# Editing a minibinder against bovine calcium-activated chloride channel regulator 1

The target is the VWFA domain of calcium-activated chloride channel regulator 1 from Bos taurus.

Target sequence: VVCLVLDKSGSMSSEDRLFRMNQAAELFLIQIIEKGSLVGMVTFDSVAEIRNNLTKITDDNVYENITANLPQEANGGTSICRGLKAGFQAIIQSQQSTSGSEIILLTDGEDNEIHSCIEEVKQSGVIIHTIALGPSAAKELETLSDMTGGHRFYANKDINGLTNAFSRI

Starting binder sequence: MSRREARRTRREVERLFRELMRLVRRYLRRLARRARGRGDRERVRRVRYLLGLVLVTTKIIIMAPPPLEARRIVRRFIRAARRYLFQ

In silico complex, binder last:
Amino acid sequence: VVCLVLDKSGSMSSEDRLFRMNQAAELFLIQIIEKGSLVGMVTFDSVAEIRNNLTKITDDNVYENITANLPQEANGGTSICRGLKAGFQAIIQSQQSTSGSEIILLTDGEDNEIHSCIEEVKQSGVIIHTIALGPSAAKELETLSDMTGGHRFYANKDINGLTNAFSRI
Amino acid sequence: MSRREARRTRREVERLFRELMRLVRRYLRRLARRARGRGDRERVRRVRYLLGLVLVTTKIIIMAPPPLEARRIVRRFIRAARRYLFQ
Repeated sequence: VVCLVLDKSGSMSSEDRLFRMNQAAELFLIQIIEKGSLVGMVTFDSVAEIRNNLTKITDDNVYENITANLPQEANGGTSICRGLKAGFQAIIQSQQSTSGSEIILLTDGEDNEIHSCIEEVKQSGVIIHTIALGPSAAKELETLSDMTGGHRFYANKDINGLTNAFSRI
Repeated sequence: MSRREARRTRREVERLFRELMRLVRRYLRRLARRARGRGDRERVRRVRYLLGLVLVTTKIIIMAPPPLEARRIVRRFIRAARRYLFQ
């Protein structure tokens, strides 16, 4: 079970971040995730929206439906915590619990309120992976991945961090 | 750099990224074939997520810089993948 949690806040309009994020999400959905996986999609700015409930990836029609819900405009504020909470809601609608499910959070990380949901995140048992698209990501973004056993990546210029990931295998 | 040269280099970057994806997929298939029991299959799943996220992040990175820099970056990732996944 994987839920994509996608930032569409106004800062994502910088440096084609929204477009680049969407290309990466499409790559993940079409070529990386295993066929038969359950995938959900949440988008957030100052509020959050479940765009796709958990859906089993079975064929090209499912891919087209999910990719049609990728965010097309970047506006508004940023609440990563509301995005994460919507991700938990998407998971619990069809699962017995959130524990052991995975979230992939794609965000520029420009949010100073991440601390407000740390306890809920910890109690959820969800593994959170983070990809930071901007240079100004809050340090608290690292806490989300570190405390849940997820992976954190920086898509702004951290080439060494990415190549080192290969060496840890 | 001319516009024509930049477009050729951008197409090369895309081809190199597909090569990187093929290397990662080949490694994951080998790992899955050798998996014995639930513990090994769980490890393969975790490695798949890690390497998948590396590919996603690489895709995001190489779309921003000029074509020559993007080519340098994707070549560096290919070398790292070959060194650490296949040695």

All structures and binding outcomes described here are computed predictions, not laboratory measurements.

## T57->S

Does T57->S, in the binder's second helix, improve recognition of the target? No, predicted recognition becomes far worse. In the parent sequence, T57 nestles against target residues F153, A155 and L162, whereas the mutant cannot be placed confidently. Serine keeps the hydroxyl but lacks the methyl group, which suggests that this small nonpolar piece matters.

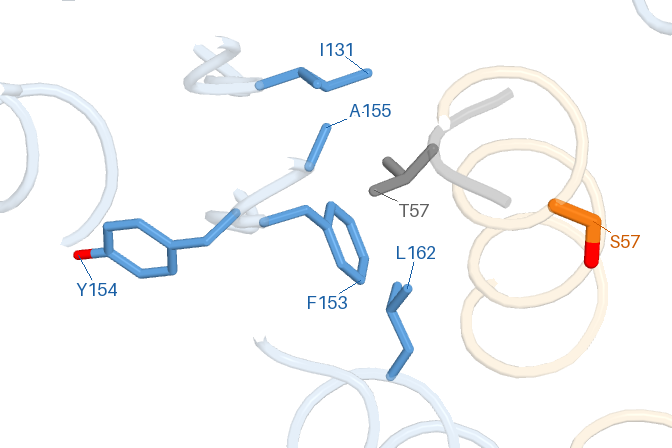
T57->S overlaid on the parent pose, with the old side chain in gray, the new one in orange, and target residues including F153, A155 and L162 in blue. These views use one predicted model apiece and draw its polar contacts as dashes; some don't hold up in repeat predictions, and the text doesn't count them.

## R48->Q

Is the target bound more firmly after R48->Q? No, it is predicted to be bound far less firmly. R48, on helix 2, lies against the target's E34 and forms a salt bridge with it, while glutamine only grazes target I32. The shorter, neutral side chain probably gives up both useful reach and charge attraction.

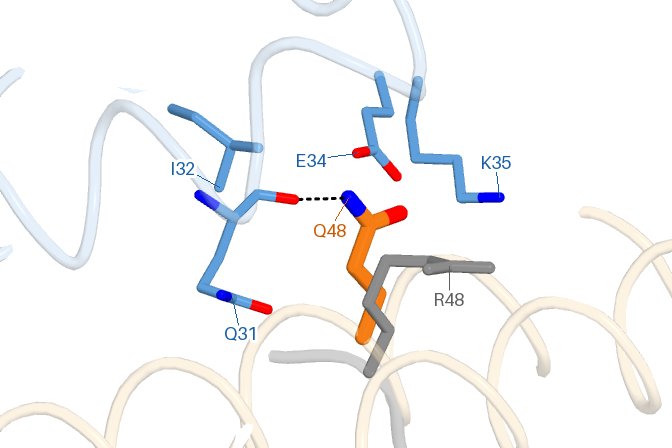
R48->Q beside target residues Q31, I32, E34 and K35.

## V24->I and L55->H

Is binding impaired by V24->I together with L55->H? Yes, predicted binding is severely impaired. V24 on helix 1 only brushes target F166, and L55 on helix 2 only brushes target L27 and I32, yet the mutant has no reliable bound arrangement. Such light contacts do not explain the loss, and neither edit can be singled out.

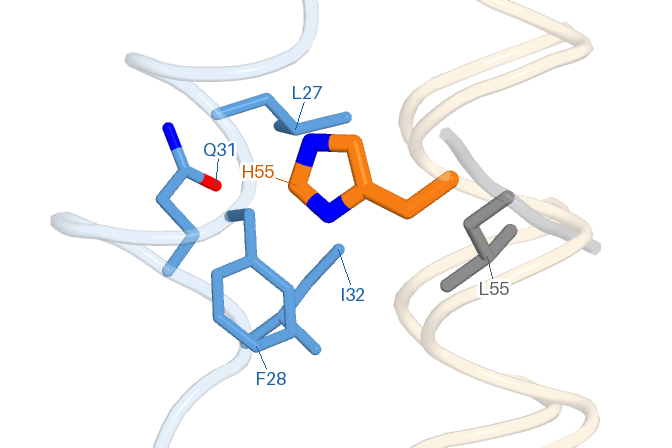
L55->H overlaid on the parent pose, near target L27, F28, Q31 and I32.

## L51->D and A80->S

Does binding survive L51->D and A80->S intact? No, modelled binding weakens drastically, and no trustworthy complex emerges. In the parent sequence, L51 on helix 2 meets target F166 and I169, and A80 on helix 3 meets target T163 and F166. Both edits bring polar groups to a largely greasy patch. Burying aspartate's charge is likely to be costly, though the serine may contribute too.

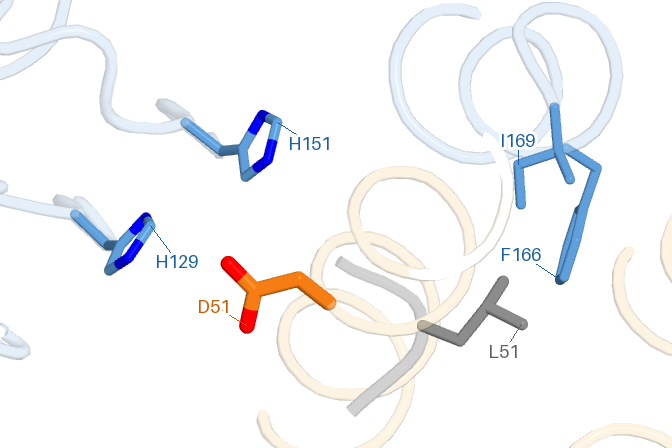
L51->D overlaid on the parent pose, with target residues including F166 and I169.

## K59->L

If we swap in K59->L, does the binder hold onto the target any differently? Yes, it is predicted to hold on better. Lysine at this helix 2 position hardly engages target Q23 and L27, but leucine settles against both, plausibly because an uncharged side chain is a better neighbor for L27.

Nearby, binder L53 picks up target F28 and I131, and binder R48 picks up I32, while binder V56 lets go of I131. This mutant becomes the parent sequence.

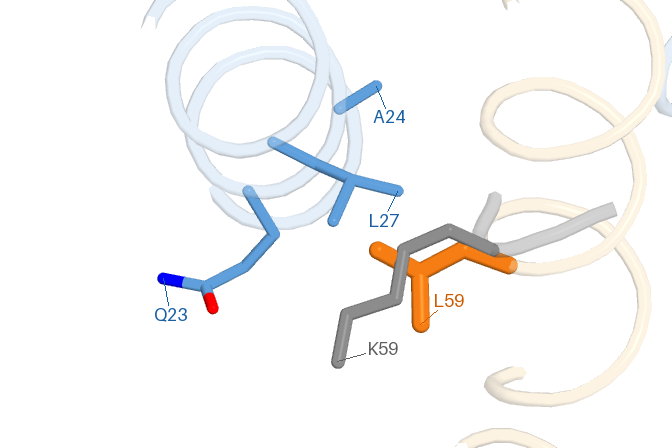
K59->L beside target Q23, A24 and L27.

## V56->I

Does the V56->I mutant gain or lose affinity compared with the parent sequence? Neither; predicted affinity is about the same. On helix 2, isoleucine keeps valine's contacts with target A24, L27 and F28 and also reaches I131. Binder E69 gains a salt bridge to target K157, but binder L53 loses target F28. The changes may offset one another, and the edit is not kept.

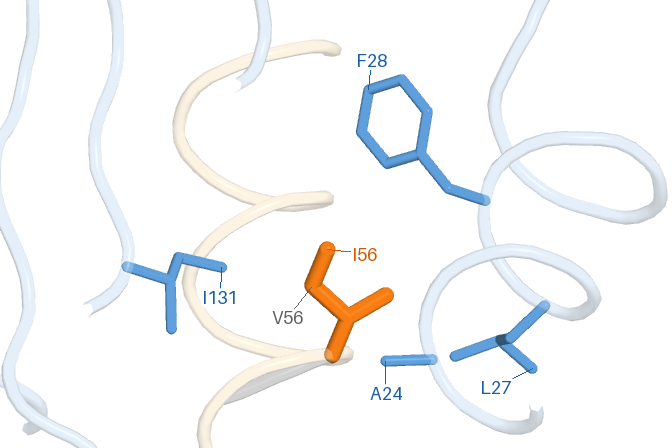
V56->I among target A24, L27, F28 and I131.

## L53->K

Does L53->K confer better recognition of the target? No, computed recognition worsens greatly. L53 projects from helix 2 into the middle of the site, touching the target's F28 and its strand residues I104, H129, I131, H151 and F153. With lysine, the binder has no convincing placement, probably because a charge is hard to bury in so enclosed a spot.

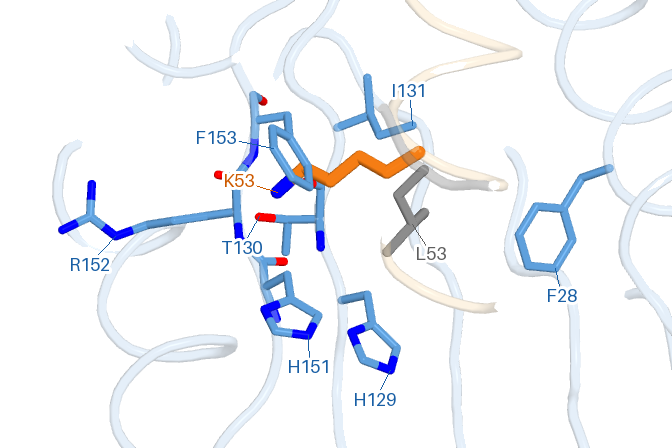
L53->K overlaid on the parent pose, with target residues including F28, H129, I131 and F153.

## L50->F and R76->F

Do L50->F and R76->F leave the target more firmly bound? No, the predicted hold is much looser. L50 on helix 2 rests on target H151, F153 and I169, while R76 on helix 3 lies along target I159 and hydrogen-bonds to N160.

Neither phenylalanine makes a consistent contact, and binder V47, L53 and A80 lose target I169, H151 and T163, respectively. The rings may disturb how the helices sit, but their separate effects are unknown.

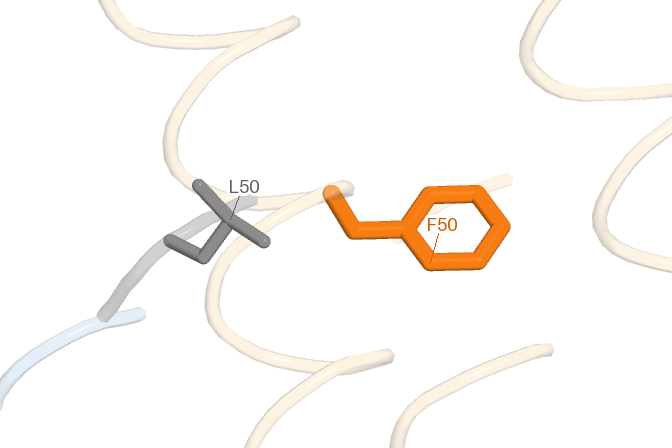
L50->F with the parent binder overlaid on the mutant's pose, and no target residue near enough to draw.

## F77->I

Does F77->I impair binding? Yes, predicted binding suffers badly. The ring of F77, on helix 3, covers I159, L162 and T163 of a target helix, and the mutant cannot be docked with confidence. Isoleucine is also hydrophobic, so the position seems to need the size or flat shape of an aromatic ring.

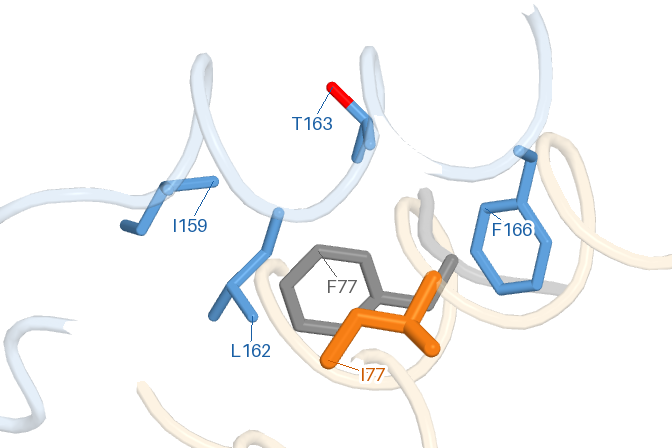
F77->I overlaid on the parent pose, facing target I159, L162, T163 and F166.

## Y27->I and L50->V

Does binding come through Y27->I and L50->V intact? No, it is predicted to weaken. Y27 on helix 1 leans on target I169, whereas isoleucine merely skims F166. At binder position 50, valine keeps target H151 but gives up F153 and I169.

Binder Y84 gains I169, but binder L53, V54 and A80 lose target H151, F166 and T163, respectively. The smaller side chains appear to underfill this part of the interface.

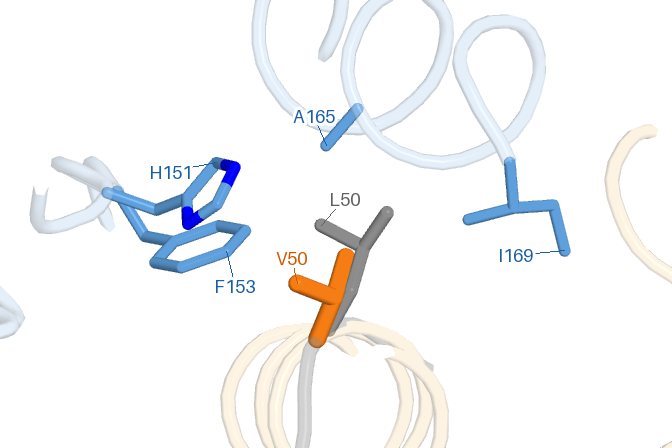
L50->V near target H151, F153, A165 and I169.

## R45->P and A80->S

With R45->P and A80->S swapped in, does the binder's hold change? Yes, its predicted hold falls sharply, leaving no dependable binding geometry. Proline cannot make R45's salt bridge to target E102 and may distort helix 2. Serine again puts a hydroxyl beside target T163 and F166. Both mutants containing A80->S fare very poorly, but each carries another plausible cause.

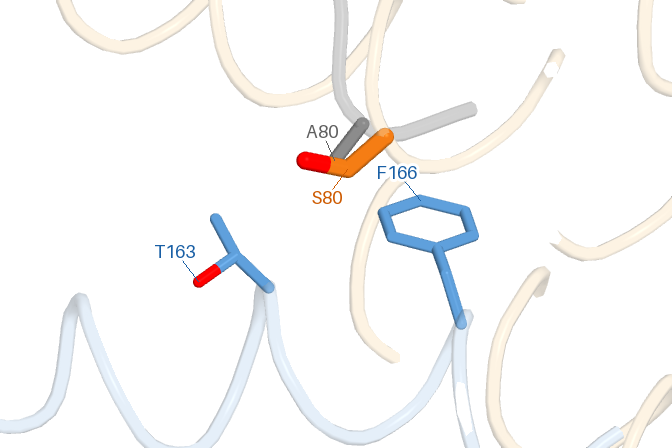
A80->S overlaid on the parent pose, beside target T163 and F166.

## L59->V and M63->E

Is affinity gained or lost with L59->V and M63->E? A great deal of predicted affinity is lost, and the binder's position becomes uncertain. On helix 2 of the parent sequence, L59 contacts target Q23 and L27, and M63 lies across target F19, R20 and Q23. Valine has less reach than leucine. Glutamate could in principle pair with R20, but is probably a poor substitute for methionine against F19.

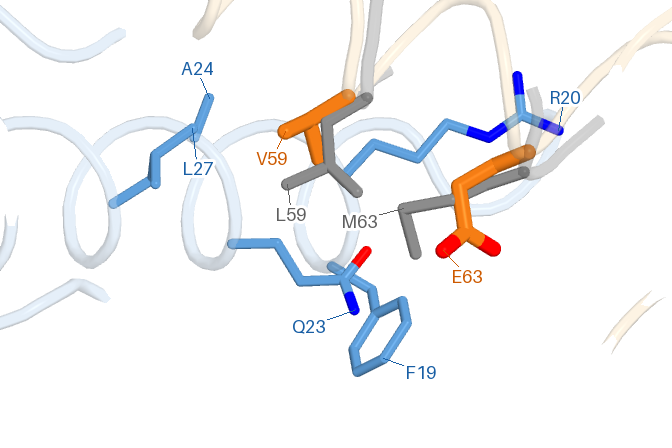
L59->V and M63->E with target F19, R20, Q23, A24 and L27.

## R48->M and Y49->W

Do R48->M and Y49->W improve recognition? No, modelled recognition is far poorer, with no well-defined complex. On helix 2, R48 touches target I32 and forms its salt bridge to E34, while Y49 touches target V2, F28 and E102. Methionine removes the charge, and tryptophan may be too bulky. The earlier R48->Q result suggests that losing arginine could be enough by itself.

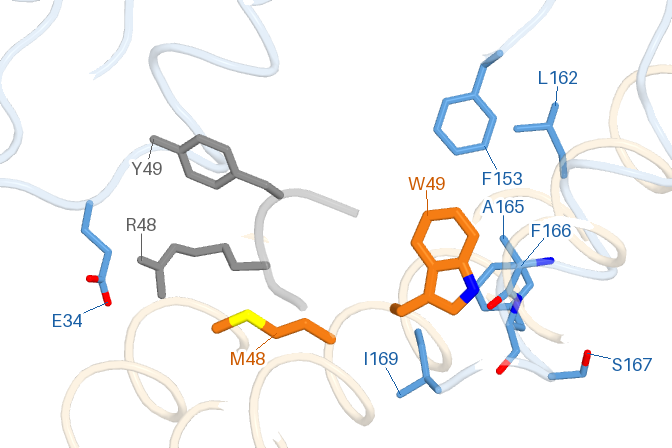
R48->M and Y49->W overlaid on the parent pose, with target residues including E34, F153 and F166.

## I61->K and F77->Y

Is the target held more firmly with I61->K and F77->Y? No, it is predicted to be held about as firmly. I61 on helix 2 touches target A155. Lysine keeps that contact, adds I159 and L162, and hydrogen-bonds to the target backbone at A155 and K157.

Tyrosine preserves F77's contacts with target I159, L162 and T163, consistent with a preference for a ring there, while binder I73 loses I159. The extra contacts bring no clear benefit, and neither edit is kept.

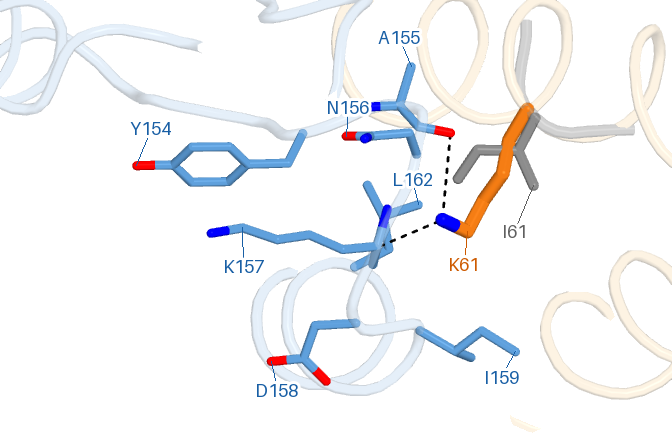
I61->K with target residues including A155, K157, I159 and L162.

## Y49->M and V56->M

Is binding impaired by Y49->M and V56->M? Not at all; predicted binding is enhanced. M49 retains tyrosine's contacts with target V2, F28 and E102 and extends to I104 and H129. M56 keeps target A24 and F28, leaves L27, and reaches L106 and I131.

Binder M21 gains target I32 and binder T57 gains I131, although binder R45 loses its salt bridge and binder L53 loses F28. Flexible methionines seem to fit deeper against the target's strands, but neither can be credited alone. Both edits join the parent sequence.

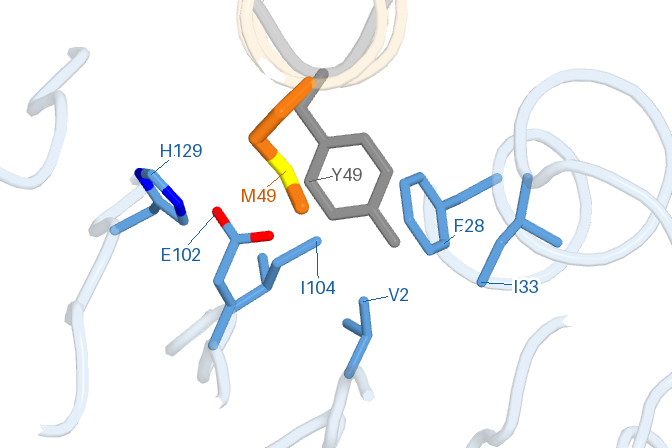
Y49->M among target residues including V2, F28, E102, I104 and H129.

## L50->F and L55->Y

Does binding stay intact after L50->F and L55->Y? No, it is expected to weaken. F50 keeps target H151, F153 and I169 and adds A165 and R168. Y55 presses against target L27 and I32, which leucine only grazed. Binder R45 regains its salt bridge, and binder P65 meets target E15 and D16.

In exchange, binder M21 loses target I32, binder V47 loses I169, and binder R48 loses a hydrogen bond to the I32 backbone. The larger rings may displace useful neighbors, though the contacts do not fully explain the result.

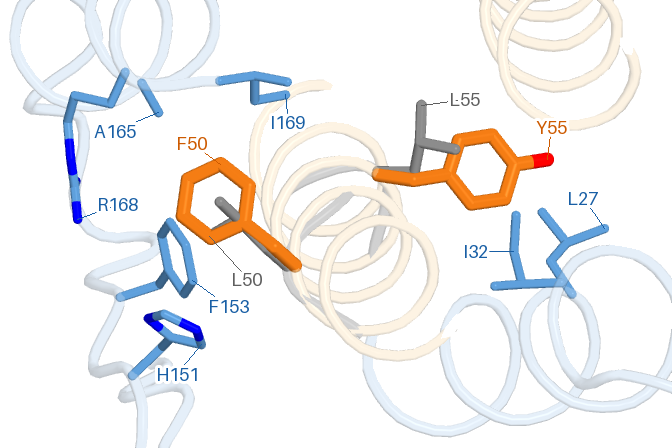
L50->F and L55->Y with target residues including L27, I32, H151, F153 and I169.

## M56->Q

If we swap in M56->Q, does the binder hold on any differently? Yes, its predicted grip is far weaker, and no credible bound structure is found. M56 sits among target A24, F28, L106 and I131, all nonpolar. Glutamine is similar in length, so the likely problem is a polar amide buried without hydrogen-bond partners.

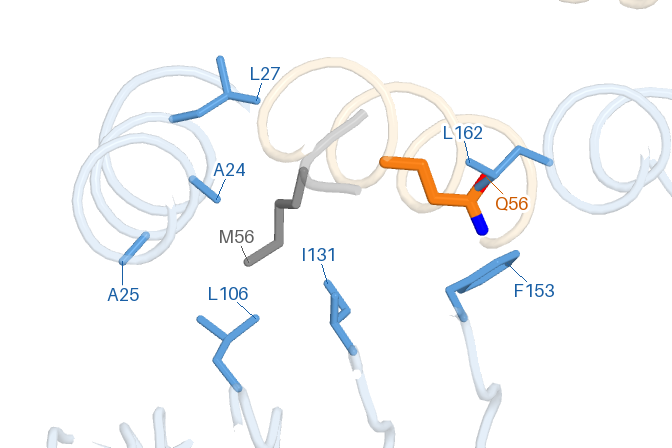
M56->Q overlaid on the parent pose, with target residues including A24, L106 and I131.

## K59->L, Y49->M and V56->M together

The best design carries these three edits, all on helix 2. Its predicted binding is far better than that of the starting binder, and its interface is modelled with confidence.

Final binder sequence: MSRREARRTRREVERLFRELMRLVRRYLRRLARRARGRGDRERVRRVRMLLGLVLMTTLIIIMAPPPLEARRIVRRFIRAARRYLFQ

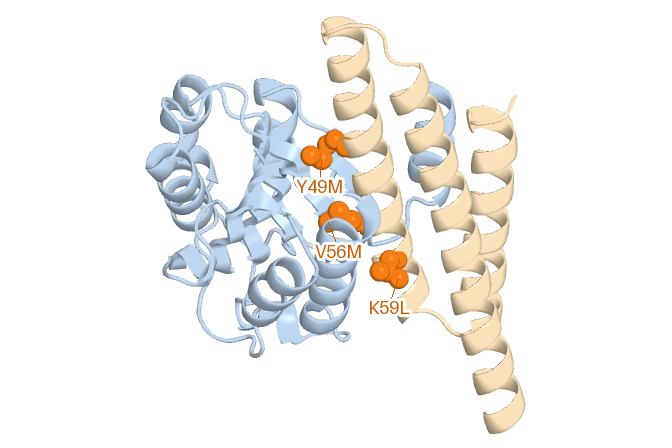
The final complex, with the target in pale blue, the binder in pale orange, and the edited side chains M49, M56 and L59 as orange spheres.

## What this target wants from a binder

The predictions favor a mostly nonpolar face on binder helix 2. M49, L50, L53, M56 and T57 meet the target's strands, while L59, I60 and M63 follow the target helix spanning F19 to L27. Flexible methionines suit 49 and 56 as a pair, and leucine suits 50, 53 and 59. Threonine is preferred over serine at 57, and arginine at 48, beside target I32 and E34.

On binder helix 3, the predictions favor an aromatic ring at 77, against target I159, L162 and T163. Binder L51, A80, Y84 and L85 surround target F166, and paired edits suggest keeping that patch nonpolar. Helix 1 adds support at target L27, Q31 and I169.

The clearest things to avoid are a charge at binder position 53, a polar amide at 56, and trimming 48, 57 or 77. Lysine appears tolerable at 61, where it can reach the target's backbone. Extra bulk deserves caution, especially at 50, because a mutant can touch more of the target and still be predicted to bind less well.